Engineer: How does a nanobody grip a site where exposed backbone lies beside oily side chains and polar groups that need partners? The target is a DUF424 family protein from a Candidatus Woesearchaeota archaeon.

Target sequence: MFYYKIHESHAGYLIAACDKSICGKTLKSKGLEFHVNPRFYKDKTASPTQMKKLLQIASSANLIGKDVVQLAVDLGLIDKENVIKIQGIPHAQVVVVQL

Starting nanobody: EVQLQASGGGLVQAGGSLRLSCAASGRTFGISAMAWFRQAPGKEREFVTAIAWNPDVTSYTDSVKGRFTISRDNAKNTVYLEMNSLKPEDTAVYYCATTTNSNYYAWNRPDVYDYWGQGTQVTVSS

Structure prediction before any mutation:
Amino acid sequence: MFYYKIHESHAGYLIAACDKSICGKTLKSKGLEFHVNPRFYKDKTASPTQMKKLLQIASSANLIGKDVVQLAVDLGLIDKENVIKIQGIPHAQVVVVQL
Amino acid sequence: EVQLQASGGGLVQAGGSLRLSCAASGRTFGISAMAWFRQAPGKEREFVTAIAWNPDVTSYTDSVKGRFTISRDNAKNTVYLEMNSLKPEDTAVYYCATTTNSNYYAWNRPDVYDYWGQGTQVTVSS
């Protein structure tokens, strides 16, 4: 299960989504600190099925977590080269719908 | 096409504090991170800290951890650097820069930054 929040910007809608289990944690790796901030990631919840639908219609996405990133990889929305790991946790920033 | 204006430098005694600001204007969409670099006389420009568009993602060089804090205000397209417990070795011109590179681990490399500010002098006396 996932948390997500929709952010409106001048470039369209961004979906920020994370695995529920890591929301609120701070991940640290190689001088980098990544806070999985509930104010950025947590507004609503989504099942895997609901998250697939959201990612297919979003303009872009910011994803943190093993399961949410894998779901986007399975959908073909992410090049593996754009996935980084922070404290072993996958993170990806993607453009989901582009024209 | 991005203009960066750094300010807030000055002269301060060792142990003191300063707050730097870097305001971005122009075509700022697509910026992935804003960073501070510094250059002391006769030395190479070195990475200090960076913050992603998402302000909860930061990176610091080891020598400033615990003393410097980067933050940003997205509504103002401005990044702040709070510098505490300043040491004479922090003396340098501080430059802010922006990149569209989304690989957080590349942010310590000057060559990934597209736009640079003029810099602001920080001098720490002993």

Analyst: It has to cover the oily surface without stranding the polar groups. All structures and binding changes here are computed, and none is confirmed by measurement. Numbering is sequential along each chain, with no antibody scheme. Mutations are always in the nanobody, and each variant is compared with the template, the best design so far.

Engineer: Trp53 in CDR2 rests on target Leu14 and Phe40. Tyr105 in CDR3 lies against target Lys30, Leu32 and Ile84 and hydrogen-bonds to Ser29 and the Lys85 backbone. Do Trp53→Leu and Tyr105→Leu together enhance binding?

Analyst: No, predicted binding is essentially unaltered, and the template stays. The variant has no reliable docking geometry, so the tie says little about whether either aromatic is dispensable.

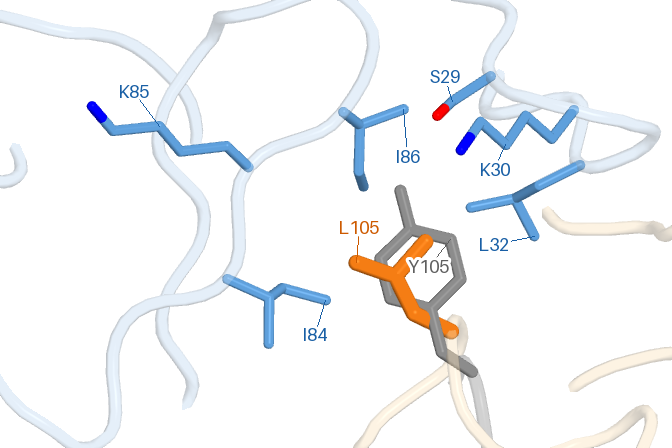
Tyr105→Leu near target Ser29, Leu32 and Lys85, with the old side chain gray, the new one orange and target residues blue. The close-ups each come from a single predicted structure, whose polar contacts are dashed; only those that persist from model to model count as bonds in the text.

Engineer: Ser59 in CDR2 touches target Leu32. Is binding worse or better with Ser59→Arg?

Analyst: Worse, by prediction, so the template keeps serine. The long, charged side chain may be awkward here, but the complex is too uncertain to show why.

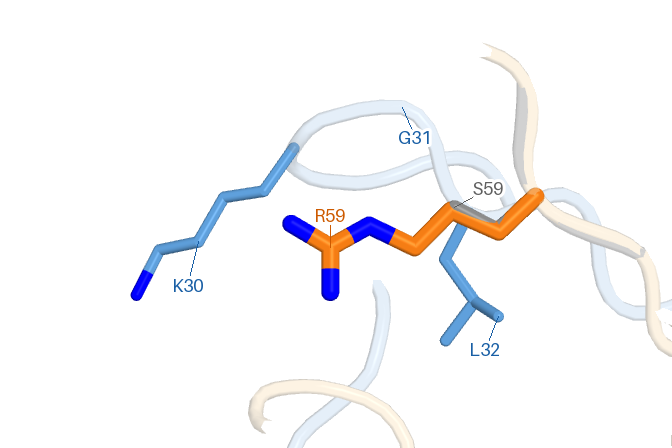
Ser59→Arg laid onto the earlier pose, near target Lys30, Gly31 and Leu32.

Engineer: Thr58 in CDR2 makes a backbone-to-backbone hydrogen bond with target Glu33. What is the expected outcome of Thr58→Phe?

Analyst: Probably improved binding, and this becomes the template. The backbone bond survives, and Phe58 also leans on Glu33, perhaps covering its aliphatic stretch. Elsewhere, nanobody Phe29 reaches target Ala11, Trp107 reaches target Leu32, and Ser59 bonds to the target's Gly31 backbone, so the benefit may not be purely local.

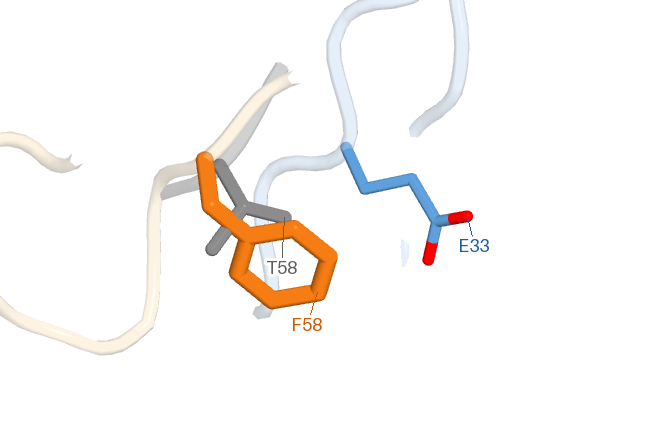
Thr58→Phe beside target Glu33.

Engineer: Pro55 in CDR2 has no lasting contact with the target. Does Pro55→Phe lose or gain affinity?

Analyst: It gains a great deal of predicted affinity and is carried forward. Phe55 settles against target Phe34, Phe40, His91 and Gln93. Nanobody Trp53 and Asn54 let go of Phe40, and Asp56 packs less against target Asn37, while Asn103 picks up target Ile84. The ring likely fills an aromatic-lined space that proline leaves unused.

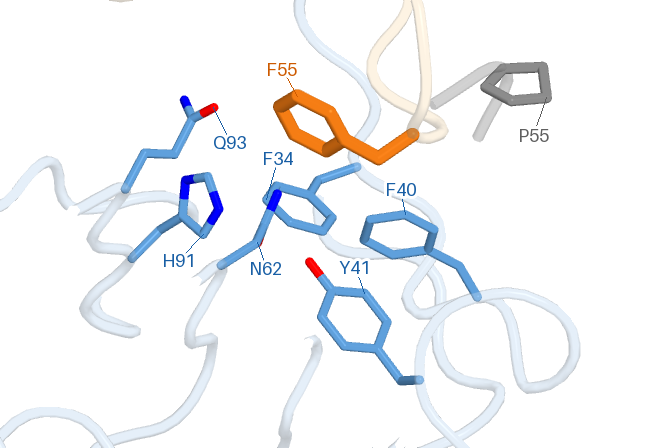
Pro55→Phe among target Phe34, Phe40, His91 and Gln93, with the old binder laid onto the new pose.

Engineer: Asp56 in CDR2 pairs its backbone with that of target His35 and hydrogen-bonds to Asn37. Does Asp56→Ser help, hurt or make no difference?

Analyst: It hurts predicted binding badly and is dropped. No dependable pose emerges. Serine can still make backbone bonds, so I suspect it is a poor substitute for the longer carboxylate at Asn37.

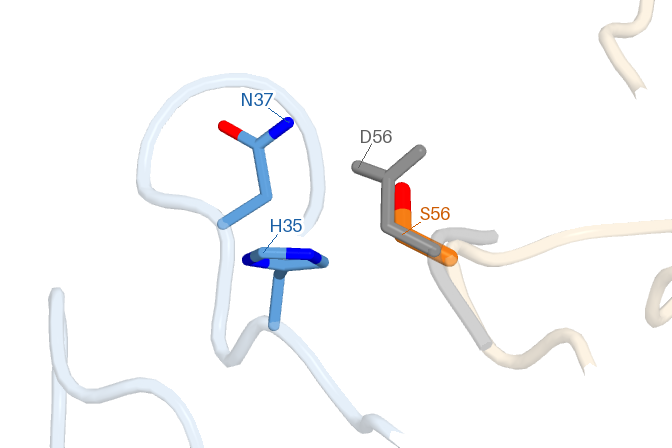
Asp56→Ser near target His35 and Asn37.

Engineer: Tyr105 still bonds to target Ser29 and Lys85 and lies against Lys30, Leu32 and Ile84. Does Tyr105→Leu alone enhance binding?

Analyst: No, predicted binding is greatly diminished, and tyrosine stays. The variant cannot be placed with confidence. Leucine is hydrophobic but lacks both ring and hydroxyl, and either loss could matter. The earlier tie involved a second mutation and a weaker template, which may have hidden the cost.

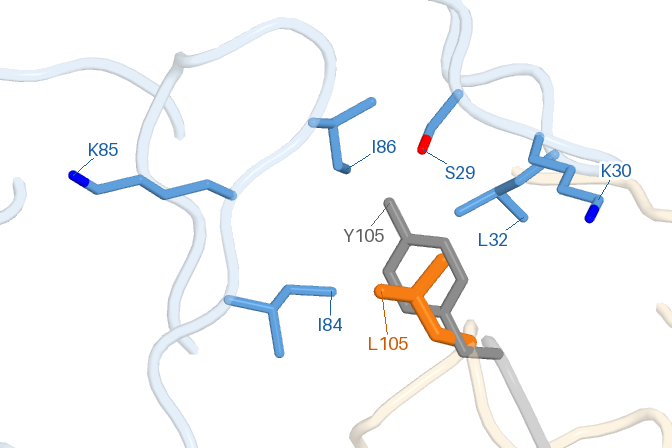
Tyr105→Leu near target Ser29, Lys30, Leu32, Ile84 and Lys85.

Engineer: Ser102 in CDR3 only grazes target Ile84 and Gln93. Is Ser102→Ala worse or better?

Analyst: Neither; computed binding is about the same, and the template stands. Alanine brushes the same residues, suggesting that the hydroxyl contributes little.

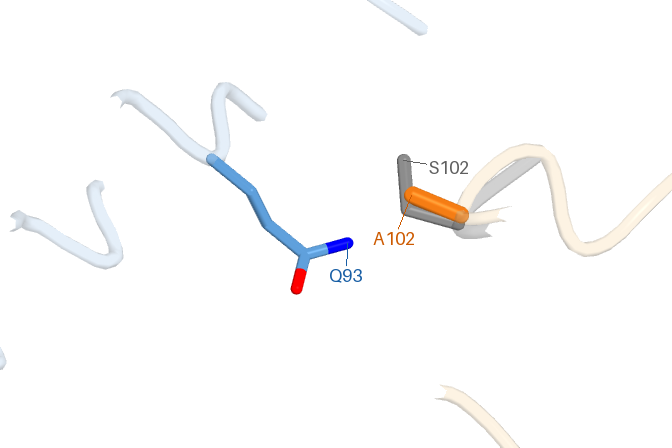
Ser102→Ala near target Gln93.

Engineer: Ile31 in CDR1 makes no consistent target contact. What should we expect from Ile31→Leu?

Analyst: Probably unchanged binding, so it is not adopted. Leucine also stays clear of the target, which presumably leaves the interface indifferent to the swap.

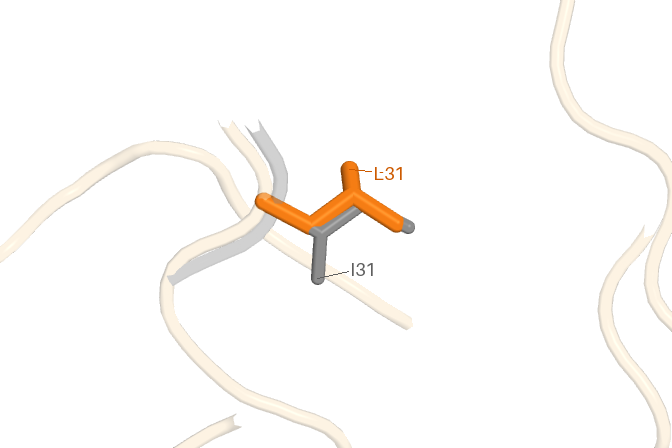
Ile31→Leu, with no target residue close enough to draw.

Engineer: Back to Asp56, with its bonds to target His35 and Asn37. Does Asp56→Tyr lose or gain affinity?

Analyst: It loses much of its predicted affinity, and aspartate stays. Again the pose is unresolved. With both a smaller and a larger hydroxyl-bearing residue faring poorly, the position seems to need aspartate's particular reach or charge.

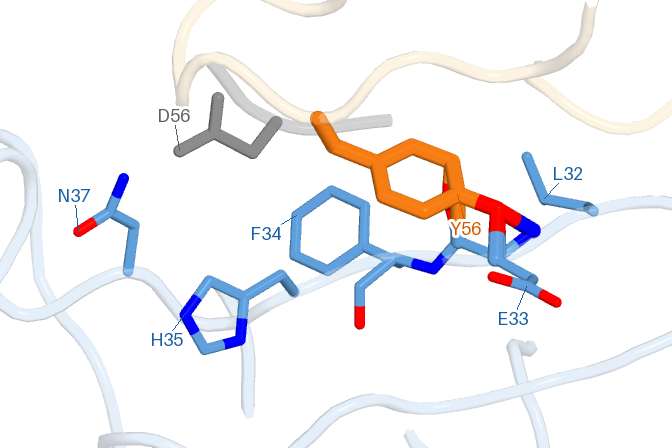
Asp56→Tyr near target Phe34, His35 and Asn37.

Engineer: Val57 in CDR2 sits on target Phe34. How do you rate Val57→Phe?

Analyst: It hurts in the prediction and is set aside. Phe57 touches more of the target, namely Leu32, Glu33, Phe34 and Ile86, so the contacts do not explain the loss. One possibility is that the bulky ring strains the backbone pairing on either side.

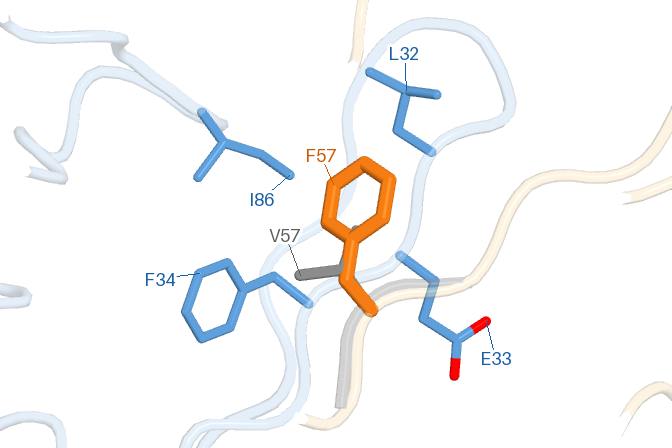
Val57→Phe among target Leu32, Glu33, Phe34 and Ile86.

Engineer: Asn103 in CDR3 rests against target Ile84. Is binding enhanced by Asn103→Phe?

Analyst: No, it is predicted to fall sharply, and the template holds. There is no trustworthy pose to inspect. A ring might seem suited to isoleucine, but it may not fit, or asparagine may help shape the loop.

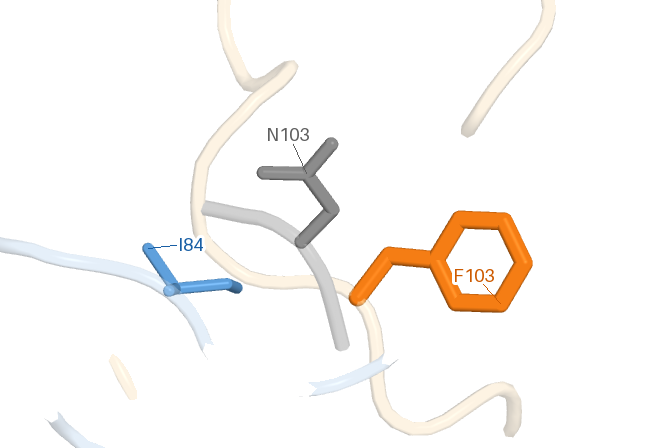
Asn103→Phe laid onto the earlier pose, beside target Ile84.

Engineer: Take Val57 again, on target Phe34. Is Val57→Ala worse or better?

Analyst: Far worse in the model, so valine remains. Alanine still touches Phe34. Nanobody Tyr104 gains packing on target His91 and a bond to Gln93, while Asn103 loses Ile84. Since phenylalanine also does worse, valine's intermediate size and strand-friendly branching plausibly suit this spot.

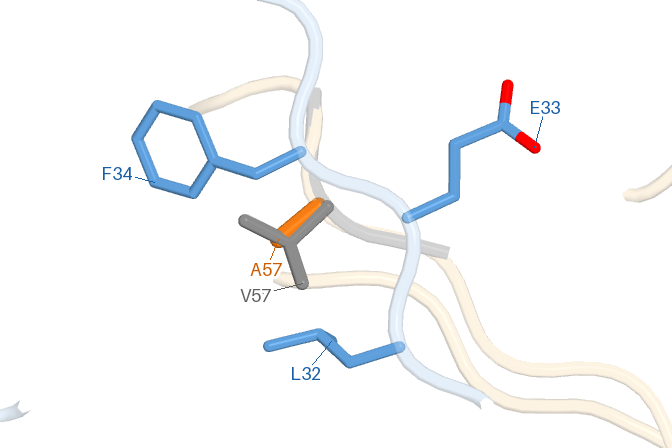
Val57→Ala near target Leu32, Glu33 and Phe34.

Engineer: Tyr105 has its bonds to target Ser29 and Lys85 and its packing on Lys30, Leu32 and Ile84. What is the expected outcome of Tyr105→Phe?

Analyst: Probably much diminished binding, and tyrosine is retained. The placement becomes uncertain even though only the hydroxyl is removed. Together with the leucine result, this suggests that the hydrogen bonds anchor the residue and hydrophobic packing alone is insufficient.

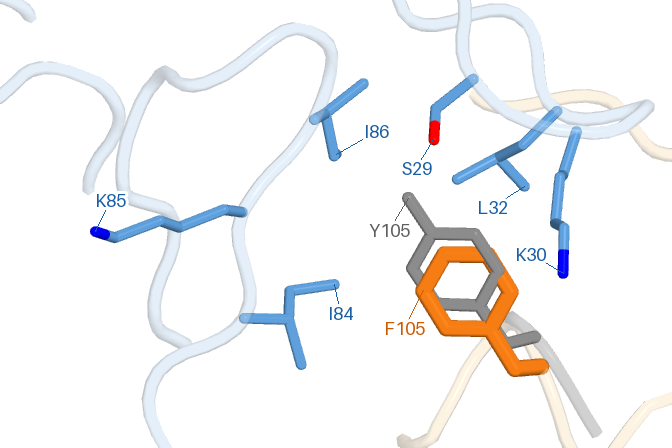
Tyr105→Phe near target Ser29, Leu32, Ile84 and Lys85.

Engineer: Phe55 nestles among target Phe34, Phe40, His91 and Gln93. Does Phe55→His lose or gain affinity?

Analyst: It loses heavily in predicted affinity and is not kept. Histidine holds Phe40 and hydrogen-bonds to target Asn62 and Gln93, but gives up Phe34 and His91. Nanobody Tyr104 adds contacts with target Ile86, His91 and Gln93, while Asn103 leaves Ile84. The new polar bonds apparently cannot replace burying a larger, nonpolar ring.

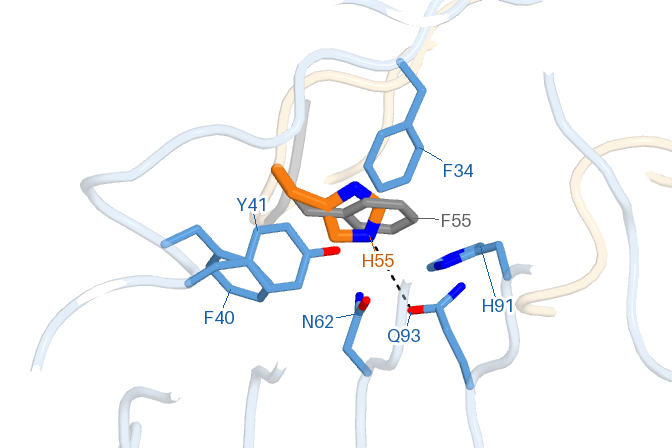
Phe55→His among target Phe34, Phe40, Asn62, His91 and Gln93.

Engineer: The nanobody's Ser32, in CDR1, has no stable target contact, and Ser59 now only skims target Gly31 and Leu32. How do you rate Ser32→Ala with Ser59→Arg?

Analyst: The pair helps predicted binding, and both enter the template. Ala32 stays off the target, while Arg59 lies against target Leu32, plausibly through its aliphatic stem. Arginine alone is unfavorable in the starting design, so the difference could come from Ala32 or from the phenylalanines now at 55 and 58. Neither mutation can take the credit alone.

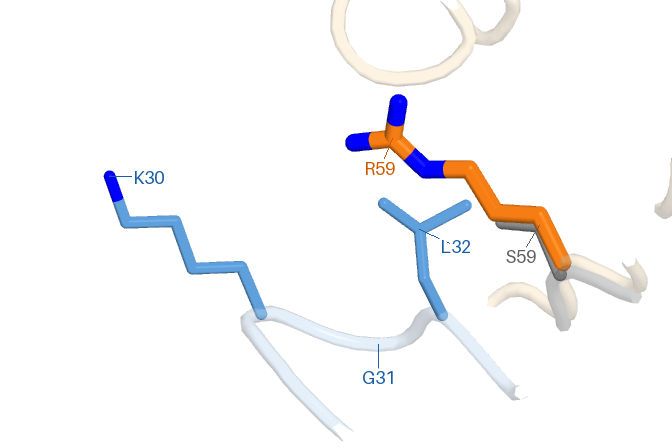
Ser59→Arg near target Lys30, Gly31 and Leu32.

Engineer: Ser102 grazes target Ile84 and Gln93. Tyr104 in CDR3 covers target Leu32, Phe34 and Ile84 and hydrogen-bonds to His91. Do Ser102→Asp and Tyr104→Phe together enhance binding?

Analyst: No, predicted binding is diminished, and neither is kept. Asp102 meets Gln93, and Phe104 adds packing on target Ile86 and His91 but loses the hydrogen bond. Nanobody Asp56 and Phe58 also gain packing, on target His35 and Glu33 respectively. The missing hydroxyl or the new charge could be responsible; this variant cannot separate them.

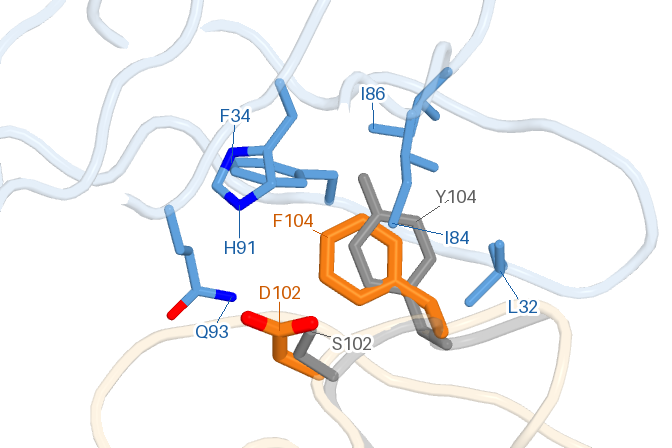
Tyr104→Phe and Ser102→Asp near target Leu32, Phe34, Ile84, His91 and Gln93.

Engineer: Phe58 now holds target Glu33 through its backbone bond. Is the reversal Phe58→Thr worse or better?

Analyst: Neither; predicted binding is about unchanged, so Phe58 stays. Threonine keeps the backbone bond, and nanobody Asp56 regains packing on target Asn37. The ring's earlier advantage seems to depend on the surrounding sequence.

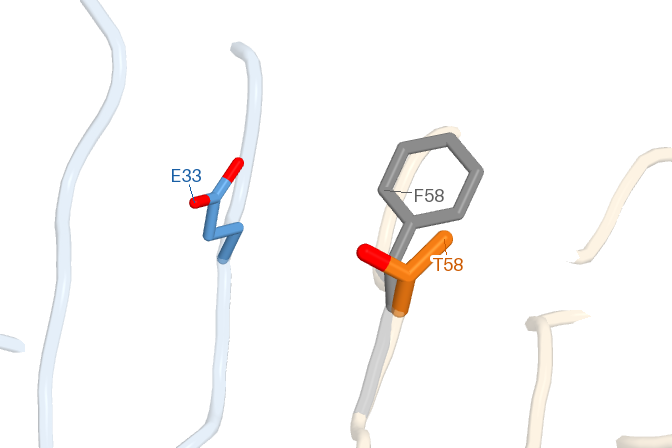
Phe58→Thr beside target Glu33.

Engineer: Which design is best overall?

Analyst: The one carrying Ser32→Ala, Pro55→Phe, Thr58→Phe and Ser59→Arg. It is predicted to bind far better than the starting nanobody, with a confidently modelled interface.

Final nanobody: EVQLQASGGGLVQAGGSLRLSCAASGRTFGIAAMAWFRQAPGKEREFVTAIAWNFDVFRYTDSVKGRFTISRDNAKNTVYLEMNSLKPEDTAVYYCATTTNSNYYAWNRPDVYDYWGQGTQVTVSS

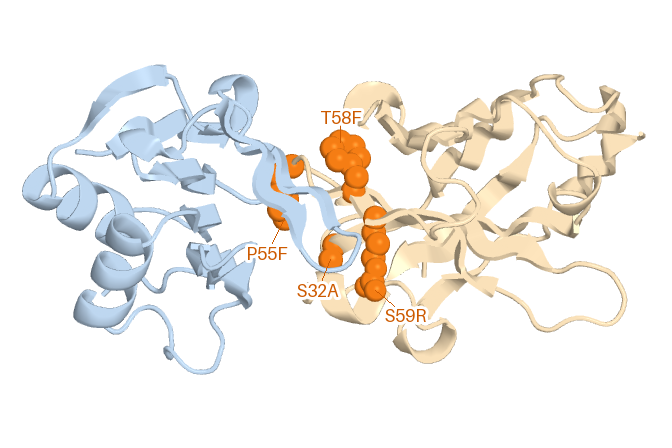
The whole final complex, with the target pale blue, the nanobody pale orange and side chains that differ from the start as orange spheres.

Engineer: What does this target want from a binder?

Analyst: The predictions favor a CDR2 that pairs its backbone with target Glu33 and His35. Along it, they favor a nonpolar aromatic at 55 against target Phe34 and Phe40, aspartate at 56 for target Asn37, and a compact, branched valine at 57. Position 58 accepts phenylalanine or threonine in the final setting, and arginine at 59 is supported only alongside the other retained mutations.

In CDR3, they favor asparagine at 103 by target Ile84 and tyrosine at 105, whose ring covers target Leu32 and Ile84 while its hydroxyl likely engages Ser29 and the Lys85 backbone. Tyr104 is worth keeping for its packing and its bond to target His91, though it is never changed alone.

They disfavor histidine at 55, serine or tyrosine at 56, shrinking or enlarging 57, phenylalanine at 103, and losing the hydroxyl at 105. Conservative swaps at 31 and 102 offer little, and extra contacts alone do not ensure better predicted binding.